The starting design is a 76-residue minibinder that lays a four-stranded sheet against a bacterial sulfotransferase domain-containing protein. All structures here are computed, and every verdict on binding comes from a prediction about the interface, not a measurement.

Target: MPPKPNFFIVGAPKCGTTALYEYLKPHPRIFMPELKEPHFFARDLGTYPRIQTPEDYACLFADSTEQHLSVGEASVYYLRSSVAISRIREFNPDAKLIAMFRNPVDMVYSLHSQLLYVAEETVEDFETAWRLQERRSRGIDLPPSIRSPLLVQYAQVGQFGTQAQRALSVFPPEQVKLILYDDFAASPRRIYDEVIAFLGLPHDGRTEFSRINENKRARMAWLRNFYRKPPPALRQAFRGLKQAVGAEGISAVKKKVVALNTVREHRPPLSSELRAELVETFRDEVALLSRLLNRDLSHWT

Starting design: MKSFKNLNEEQVVKDEIYGRSIIYVFKLLDDDGKIHYLVIVNYVPVNYFDYDDLQGGEITFHFFENEEDLEKFLNQ

Folding the sequences together gives this model.
Amino acid sequence: MPPKPNFFIVGAPKCGTTALYEYLKPHPRIFMPELKEPHFFARDLGTYPRIQTPEDYACLFADSTEQHLSVGEASVYYLRSSVAISRIREFNPDAKLIAMFRNPVDMVYSLHSQLLYVAEETVEDFETAWRLQERRSRGIDLPPSIRSPLLVQYAQVGQFGTQAQRALSVFPPEQVKLILYDDFAASPRRIYDEVIAFLGLPHDGRTEFSRINENKRARMAWLRNFYRKPPPALRQAFRGLKQAVGAEGISAVKKKVVALNTVREHRPPLSSELRAELVETFRDEVALLSRLLNRDLSHWT
Amino acid sequence: MKSFKNLNEEQVVKDEIYGRSIIYVFKLLDDDGKIHYLVIVNYVPVNYFDYDDLQGGEITFHFFENEEDLEKFLNQ
Repeated sequence: MPPKPNFFIVGAPKCGTTALYEYLKPHPRIFMPELKEPHFFARDLGTYPRIQTPEDYACLFADSTEQHLSVGEASVYYLRSSVAISRIREFNPDAKLIAMFRNPVDMVYSLHSQLLYVAEETVEDFETAWRLQERRSRGIDLPPSIRSPLLVQYAQVGQFGTQAQRALSVFPPEQVKLILYDDFAASPRRIYDEVIAFLGLPHDGRTEFSRINENKRARMAWLRNFYRKPPPALRQAFRGLKQAVGAEGISAVKKKVVALNTVREHRPPLSSELRAELVETFRDEVALLSRLLNRDLSHWT
Repeated sequence: MKSFKNLNEEQVVKDEIYGRSIIYVFKLLDDDGKIHYLVIVNYVPVNYFDYDDLQGGEITFHFFENEEDLEKFLNQ
């Protein structure tokens, strides 16, 4: 019988959970499934959860053993879900929760870009997508391939104070680790060590924390070189279309290839007017999160 | 030399347990009146859905000269 999961990275999106997952996974006393984001406990997200049956969920942990003192998974919308934290408590009352938070203004703008890339959002202009939330809450103008309409309720996804408070109302504080993305980005070694201590684990000696981004940049360089020097077989099949894509450009095809090759960090900044509105939207949530963390978050304004 | 007109652009999304395929289909008309289909598939593993500063996917290109082969590809 595989060990039952006993820790959960529960959110938030765009707050560093993937890097933490990648750092923890190689630890000899930690088991995490190859599949990130199963969302099994987020039943209020409709069809969004990729794992929907208890049997499939248990299979994710089939390779875990008694040597793994911590067995866990990461699903970034567990905090956003109104039911997942309570369902995790019912599942394993001794579970430990790890939650990561970032300036919600930066988070929602980053989230919008990711949702565009995976075709869960179709409105390219963020301000327009932001303005659609009320209509979308009534089921109007939903993106056609979205798996949960709650994902495009950007203001609700960013309610980090309410989400942290809910987690602390369900779990004792000694079972909940709250992490600021700012601290994690500045001191990944220190935050990793704190998480290992929080999980009650011996340290594994990990000292390297920068590897994740290099593979993505190399892949992007490959795509750029593809349009300069396509593979020989593709060049032959592509000869009649070469000028439409590479040299003369059918506008729609070229635009799509460029969009797929674009690093998200090249997006223009939010207008100062829209940023000020987002700051005001999240003011009370940031104030609540600040109190729960006992941290000054005024630099997020 | 040879030019192409984009007659139609469609998007098909296929969800799997481990990722999402976003399939872009371009119907192209050449100067000789012949139809070509250029298909771009962006497969994004679910593990990449929450990267902070990168959007990742496995991108492939496929070419078809008739609708039957295109439909067979799309339905597999």

The binder's Phe4, Tyr24, Phe26, Leu38 and Phe61 cover a largely nonpolar helical surface that includes target Ile250, Val253, Val257 and Leu260. Binder Asp15 pairs with target Arg50 and Arg147, while the loop between strands 3 and 4 reaches target Lys14 and Thr18. This is the first baseline.

Design 1 carries R20M and L54M, and predicted affinity falls sharply. In the baseline, Arg20 on strand 2 hydrogen-bonds to the backbone of target Val118, Ala119 and Ser145, and loop residue Leu54 touches target Lys216. Methionine cannot replace those hydrogen bonds, a plausible cost, but the variant cannot be placed reliably and the mutations are not separated.

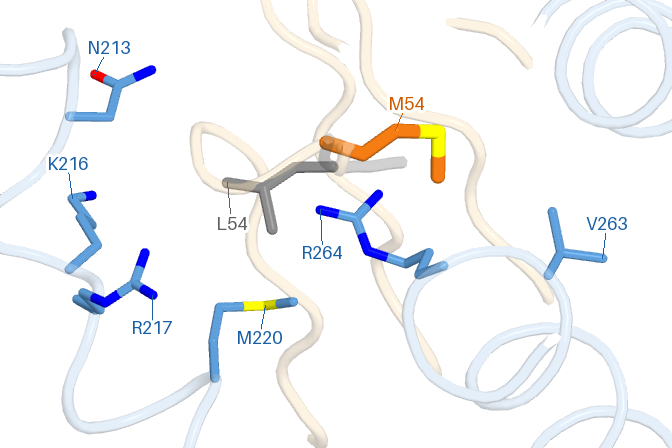
L54M near target Lys216 and Arg264, with the old side chain gray, the new one orange and target residues blue. Throughout, dashed lines are the polar contacts of just the one model drawn; the text follows the consensus of the predictions, so the two can differ.

With F26L and F61M, design 2 loses predicted affinity. Phe26 on strand 2 covers target Ala252, Val253 and Lys256, whereas leucine finds no lasting contact. On strand 4, Met61 trades target Phe226 and Val257 for Phe238, and the binder shifts. Either ring may supply reach that its replacement lacks.

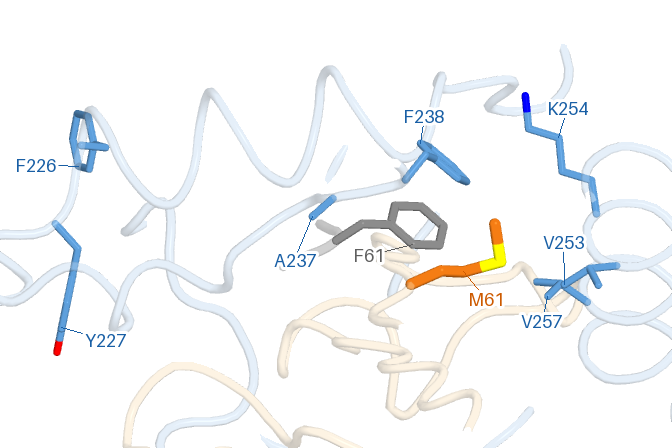
F61M among target Phe226, Phe238 and Val257.

Design 3 makes E58L and F63L on strand 4; predicted affinity falls. Leu58 gains target Met220, Leu223, Arg224 and Tyr227, where glutamate only grazed Arg219. Leu63 meets target Ala237 instead of Leu234 and Phe238. Given the added packing, the contacts do not readily explain the decline.

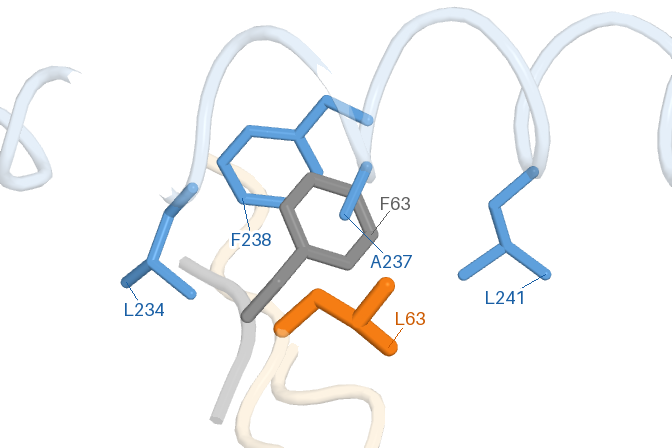
F63L beside target Leu234, Ala237 and Phe238.

F49W and F61Y, in design 4, send predicted affinity far down. Loop residue Trp49 keeps target Val118 and adds Arg50 and Gln114, while Tyr61 leaves target Phe226 and Val257 for Phe238. The binder moves, and its Asp15, Glu16 and Gly19 lose their bonds to target Arg50. Extra bulk at either site may unseat the sheet.

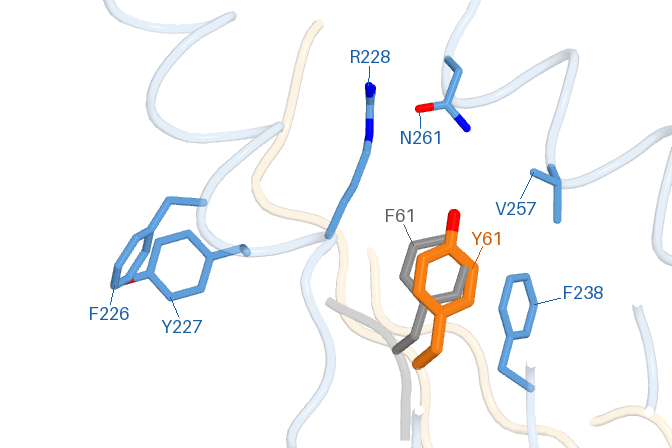
F61Y with target Phe226, Phe238 and Val257.

Design 5 combines Y24F and F49Y, and predicted affinity rises. On strand 2, Phe24 lies against target Lys256 and Leu260 just as tyrosine did. Tyr49 retains target Val118 and adds a hydrogen bond to Arg50. A hydroxyl may be more useful there, though the pair shares the credit. Both mutations enter the baseline.

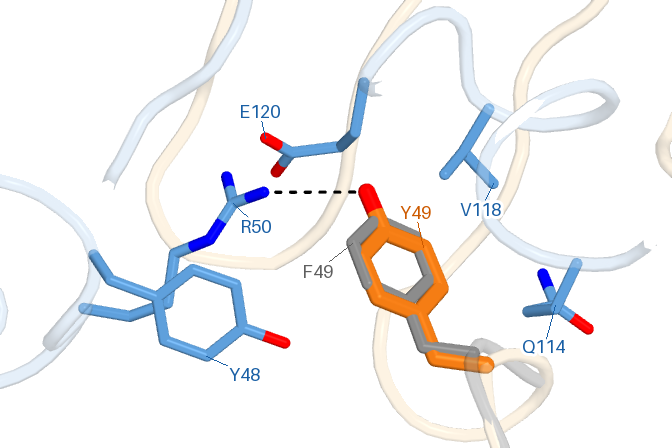
F49Y near target Arg50 and Val118.

Design 6 introduces V46Y and I59F, lowering predicted affinity. In the loop, Tyr46 hydrogen-bonds to target Arg50 but gives up Leu35. On strand 4, Phe59 keeps target Leu260, adds Leu223 and loses a backbone bond to Asn225. Binder Asp15 and Gly19 lose their bonds to target Arg50, suggesting that the new tyrosine competes for it.

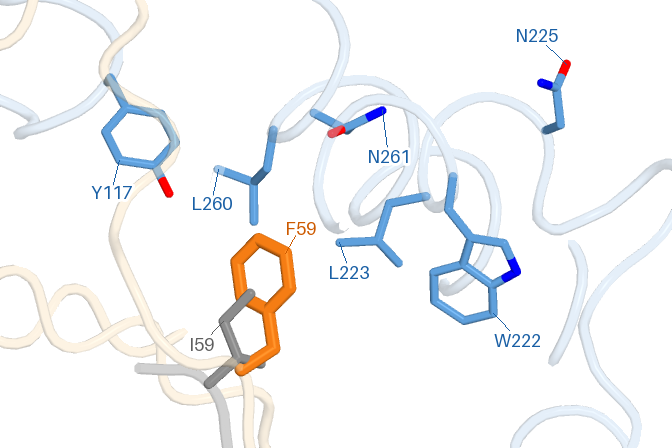
I59F beside target Leu223, Asn225 and Leu260.

For V13S and L38D, design 7, predicted affinity drops steeply. Val13 on strand 1 normally touches target Ser145, and Leu38 on strand 3 rests against target Phe238 and Val253. No dependable binding arrangement emerges. Burying a carboxylate in that greasy patch is probably costly, although the serine may contribute.

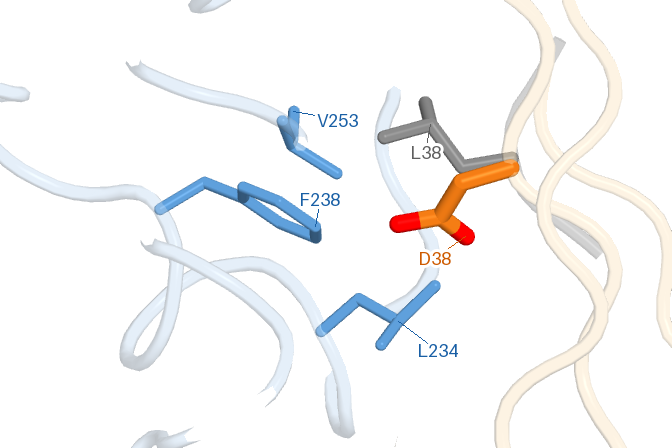
L38D, overlaid on the baseline pose, near target Phe238 and Val253.

Design 8 pairs M1V with F26L, and predicted affinity falls. The terminal methionine only brushes target Gln236, and valine makes no stable contact. Leu26 again lets go of target Ala252, Val253 and Lys256. The same loss alongside a different partner mutation strengthens the inference that this ring matters.

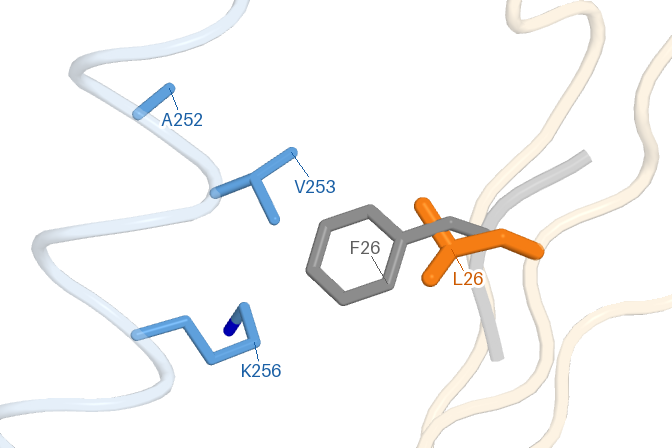
F26L facing target Ala252, Val253 and Lys256.

F24Y and F63L leave predicted affinity essentially unchanged in design 9. Either ring at binder position 24 contacts target Lys256 and Leu260. Leu63 surrenders the phenylalanine's packing against target Pro230, Pro231, Leu234 and Phe238, so this end of strand 4 seems to contribute little. The baseline stands.

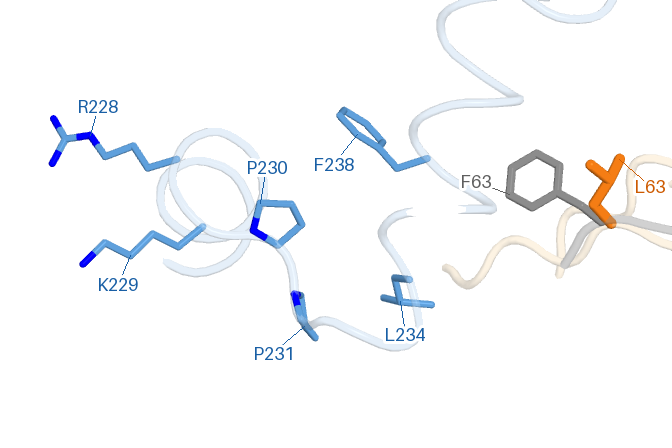
F63L near target Pro230, Pro231, Leu234 and Phe238.

Design 10 puts K5Q and D15Q on strand 1, with a large fall in predicted affinity. Position 5 stays at the fringe, near target Gly249. Neutral Gln15 touches target Pro49 but forfeits the salt bridges to Arg50 and Arg147, and the binder's nearby backbone bonds to target Arg50 also disappear. The negative charge likely anchors this edge.

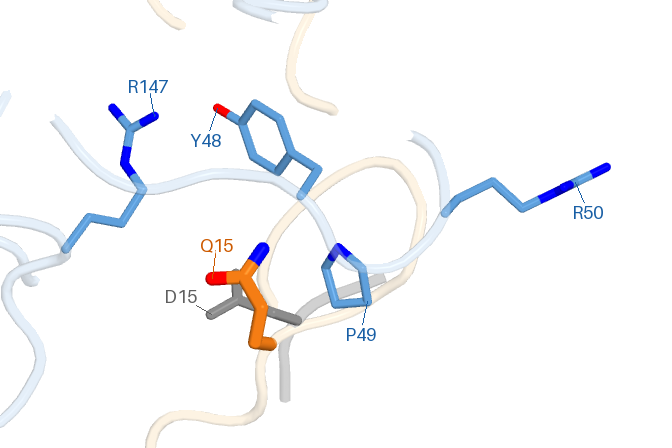
D15Q with target Pro49, Arg50 and Arg147.

R20Y and N42D make up design 11, whose predicted affinity plunges. In the baseline, Arg20 donates hydrogen bonds to the target backbone, and Asn42 on strand 3 hydrogen-bonds to target Tyr117 beside Leu260. The variant has no trustworthy placement. Tyrosine cannot reproduce arginine's bonding, and aspartate brings charge to a fairly nonpolar spot; either could be responsible.

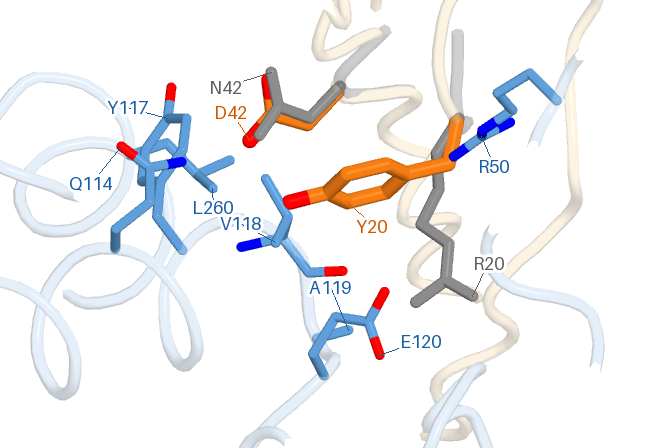
R20Y and N42D, overlaid on the baseline pose, near target Tyr117, Val118, Ala119 and Leu260.

Design 12 tests N42V and N47R: predicted affinity falls a long way. Val42 loses the hydrogen bond to target Tyr117. In the loop, Arg47 forms a salt bridge with target Glu34, replacing asparagine's bonds to the backbone of Glu34 and Lys36. The binder shifts and its Phe26 loses packing. The new charge pair apparently cannot make up for what is lost.

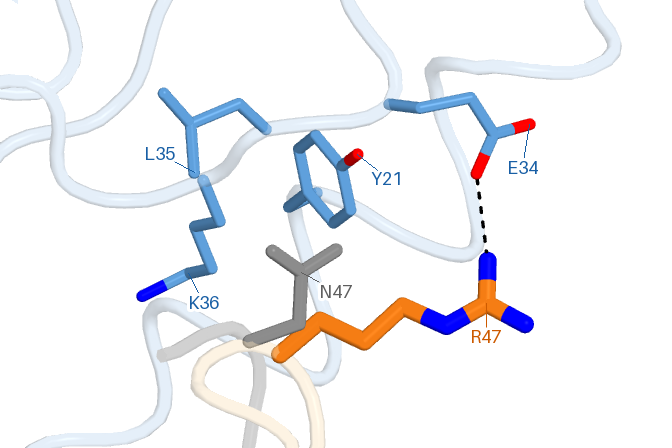
N47R beside target Glu34 and Lys36.

With E16D and G56M, design 13 gains predicted affinity. Asp16 on strand 1 preserves the backbone bond to target Arg50, and neighbouring binder Ile17 now meets target Arg50 and Ile51. In the loop, Met56 reaches target Arg219 and Asn261, where glycine offered almost no contact. Added packing at either site could account for the rise, and both mutations join the baseline.

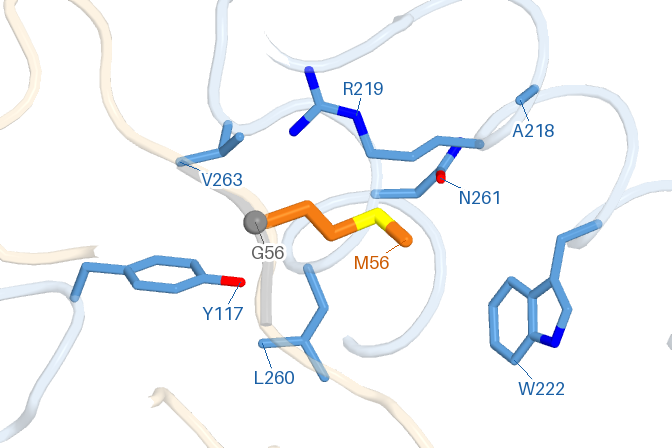
G56M near target Arg219, Trp222 and Asn261.

Design 14 trims strand 4 with I59V and F63A, and predicted affinity holds about level. Val59 still contacts target Trp222 and Leu260, adding a backbone hydrogen bond to Trp222. Ala63 loses touch with target Ala237, again suggesting that its ring is dispensable. Neither mutation is kept.

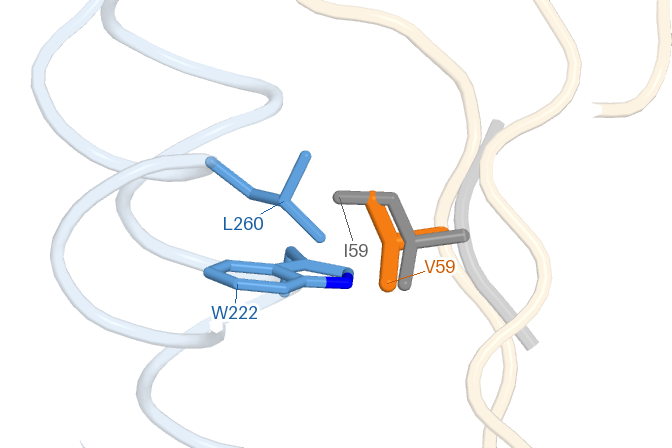
I59V against target Trp222 and Leu260.

F4M and L54V, in design 15, make little difference to predicted affinity. On strand 1, Met4 contacts target Leu241 in place of Ala244, Gly249 and Ile250. Val54 keeps target Tyr117 and exchanges Gln114 for Ser113, Val263 and Arg264. These nonpolar replacements seem to find comparable packing, and the baseline is retained.

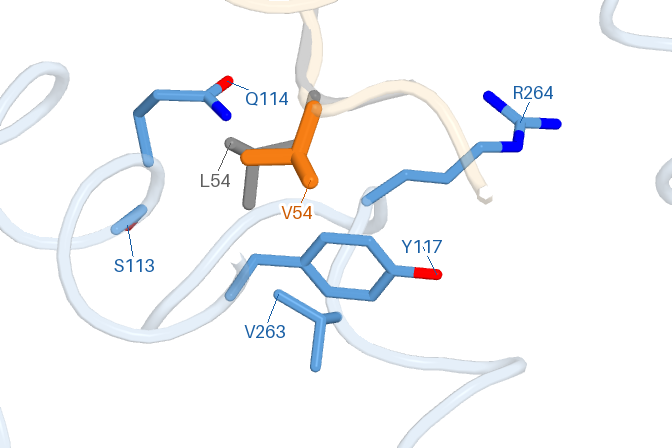
L54V among target Ser113, Tyr117, Val263 and Arg264.

Design 16 has K2S and Y49T, and predicted affinity declines. Near the terminus, Lys2 only skims target Gln243 and Ala244, and serine holds no contact. Thr49 loses the ring's packing on target Val118, and its backbone bond moves from target Lys14 to Gln114. The missing aromatic surface is the likelier cause, though it is not isolated.

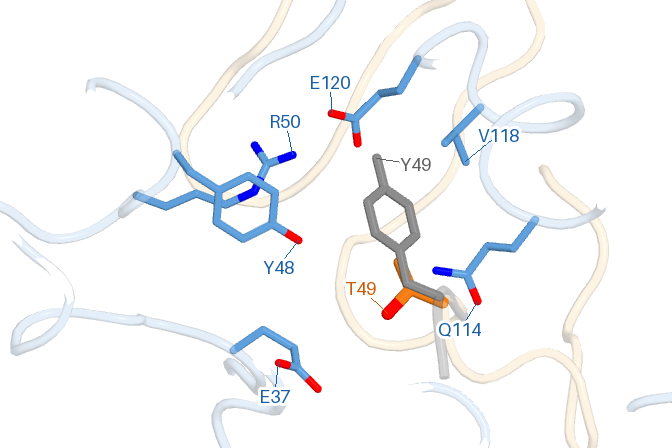
Y49T near target Arg50, Gln114 and Val118.

The best overall is design 13, which carries E16D, Y24F, F49Y and G56M. Its interface is confidently modelled, and its predicted affinity exceeds that of the start.

Final design: MKSFKNLNEEQVVKDDIYGRSIIFVFKLLDDDGKIHYLVIVNYVPVNYYDYDDLQMGEITFHFFENEEDLEKFLNQ

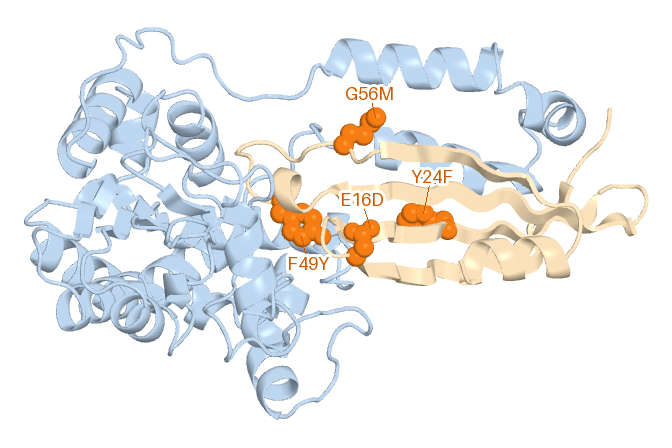
The final complex, with the target pale blue, the binder pale orange and the side chains changed by E16D, Y24F, F49Y and G56M as orange spheres.

Because the mutations come in pairs, preferences at single positions remain inferences. The predictions favor a binder with precise polar anchors: acidic Asp15 for target Arg50 and Arg147, Arg20 for the target backbone around Val118, and small amides at 42 and 47 for target Tyr117 and the backbone of Glu34 and Lys36. Against the target's helical surface, they favor phenylalanine at binder positions 26 and 61 and nonpolar Leu38. Tyr49 with Phe24, and Met56 with Asp16, are the favored additions.

Binder positions 4, 54, 59 and 63 appear to accept some other nonpolar side chains. The predictions argue against stripping the anchors of their bonding groups, putting charge into the nonpolar patch, removing the rings at 26, 49 or 61, or adding bulk that disturbs the bonds around target Arg50.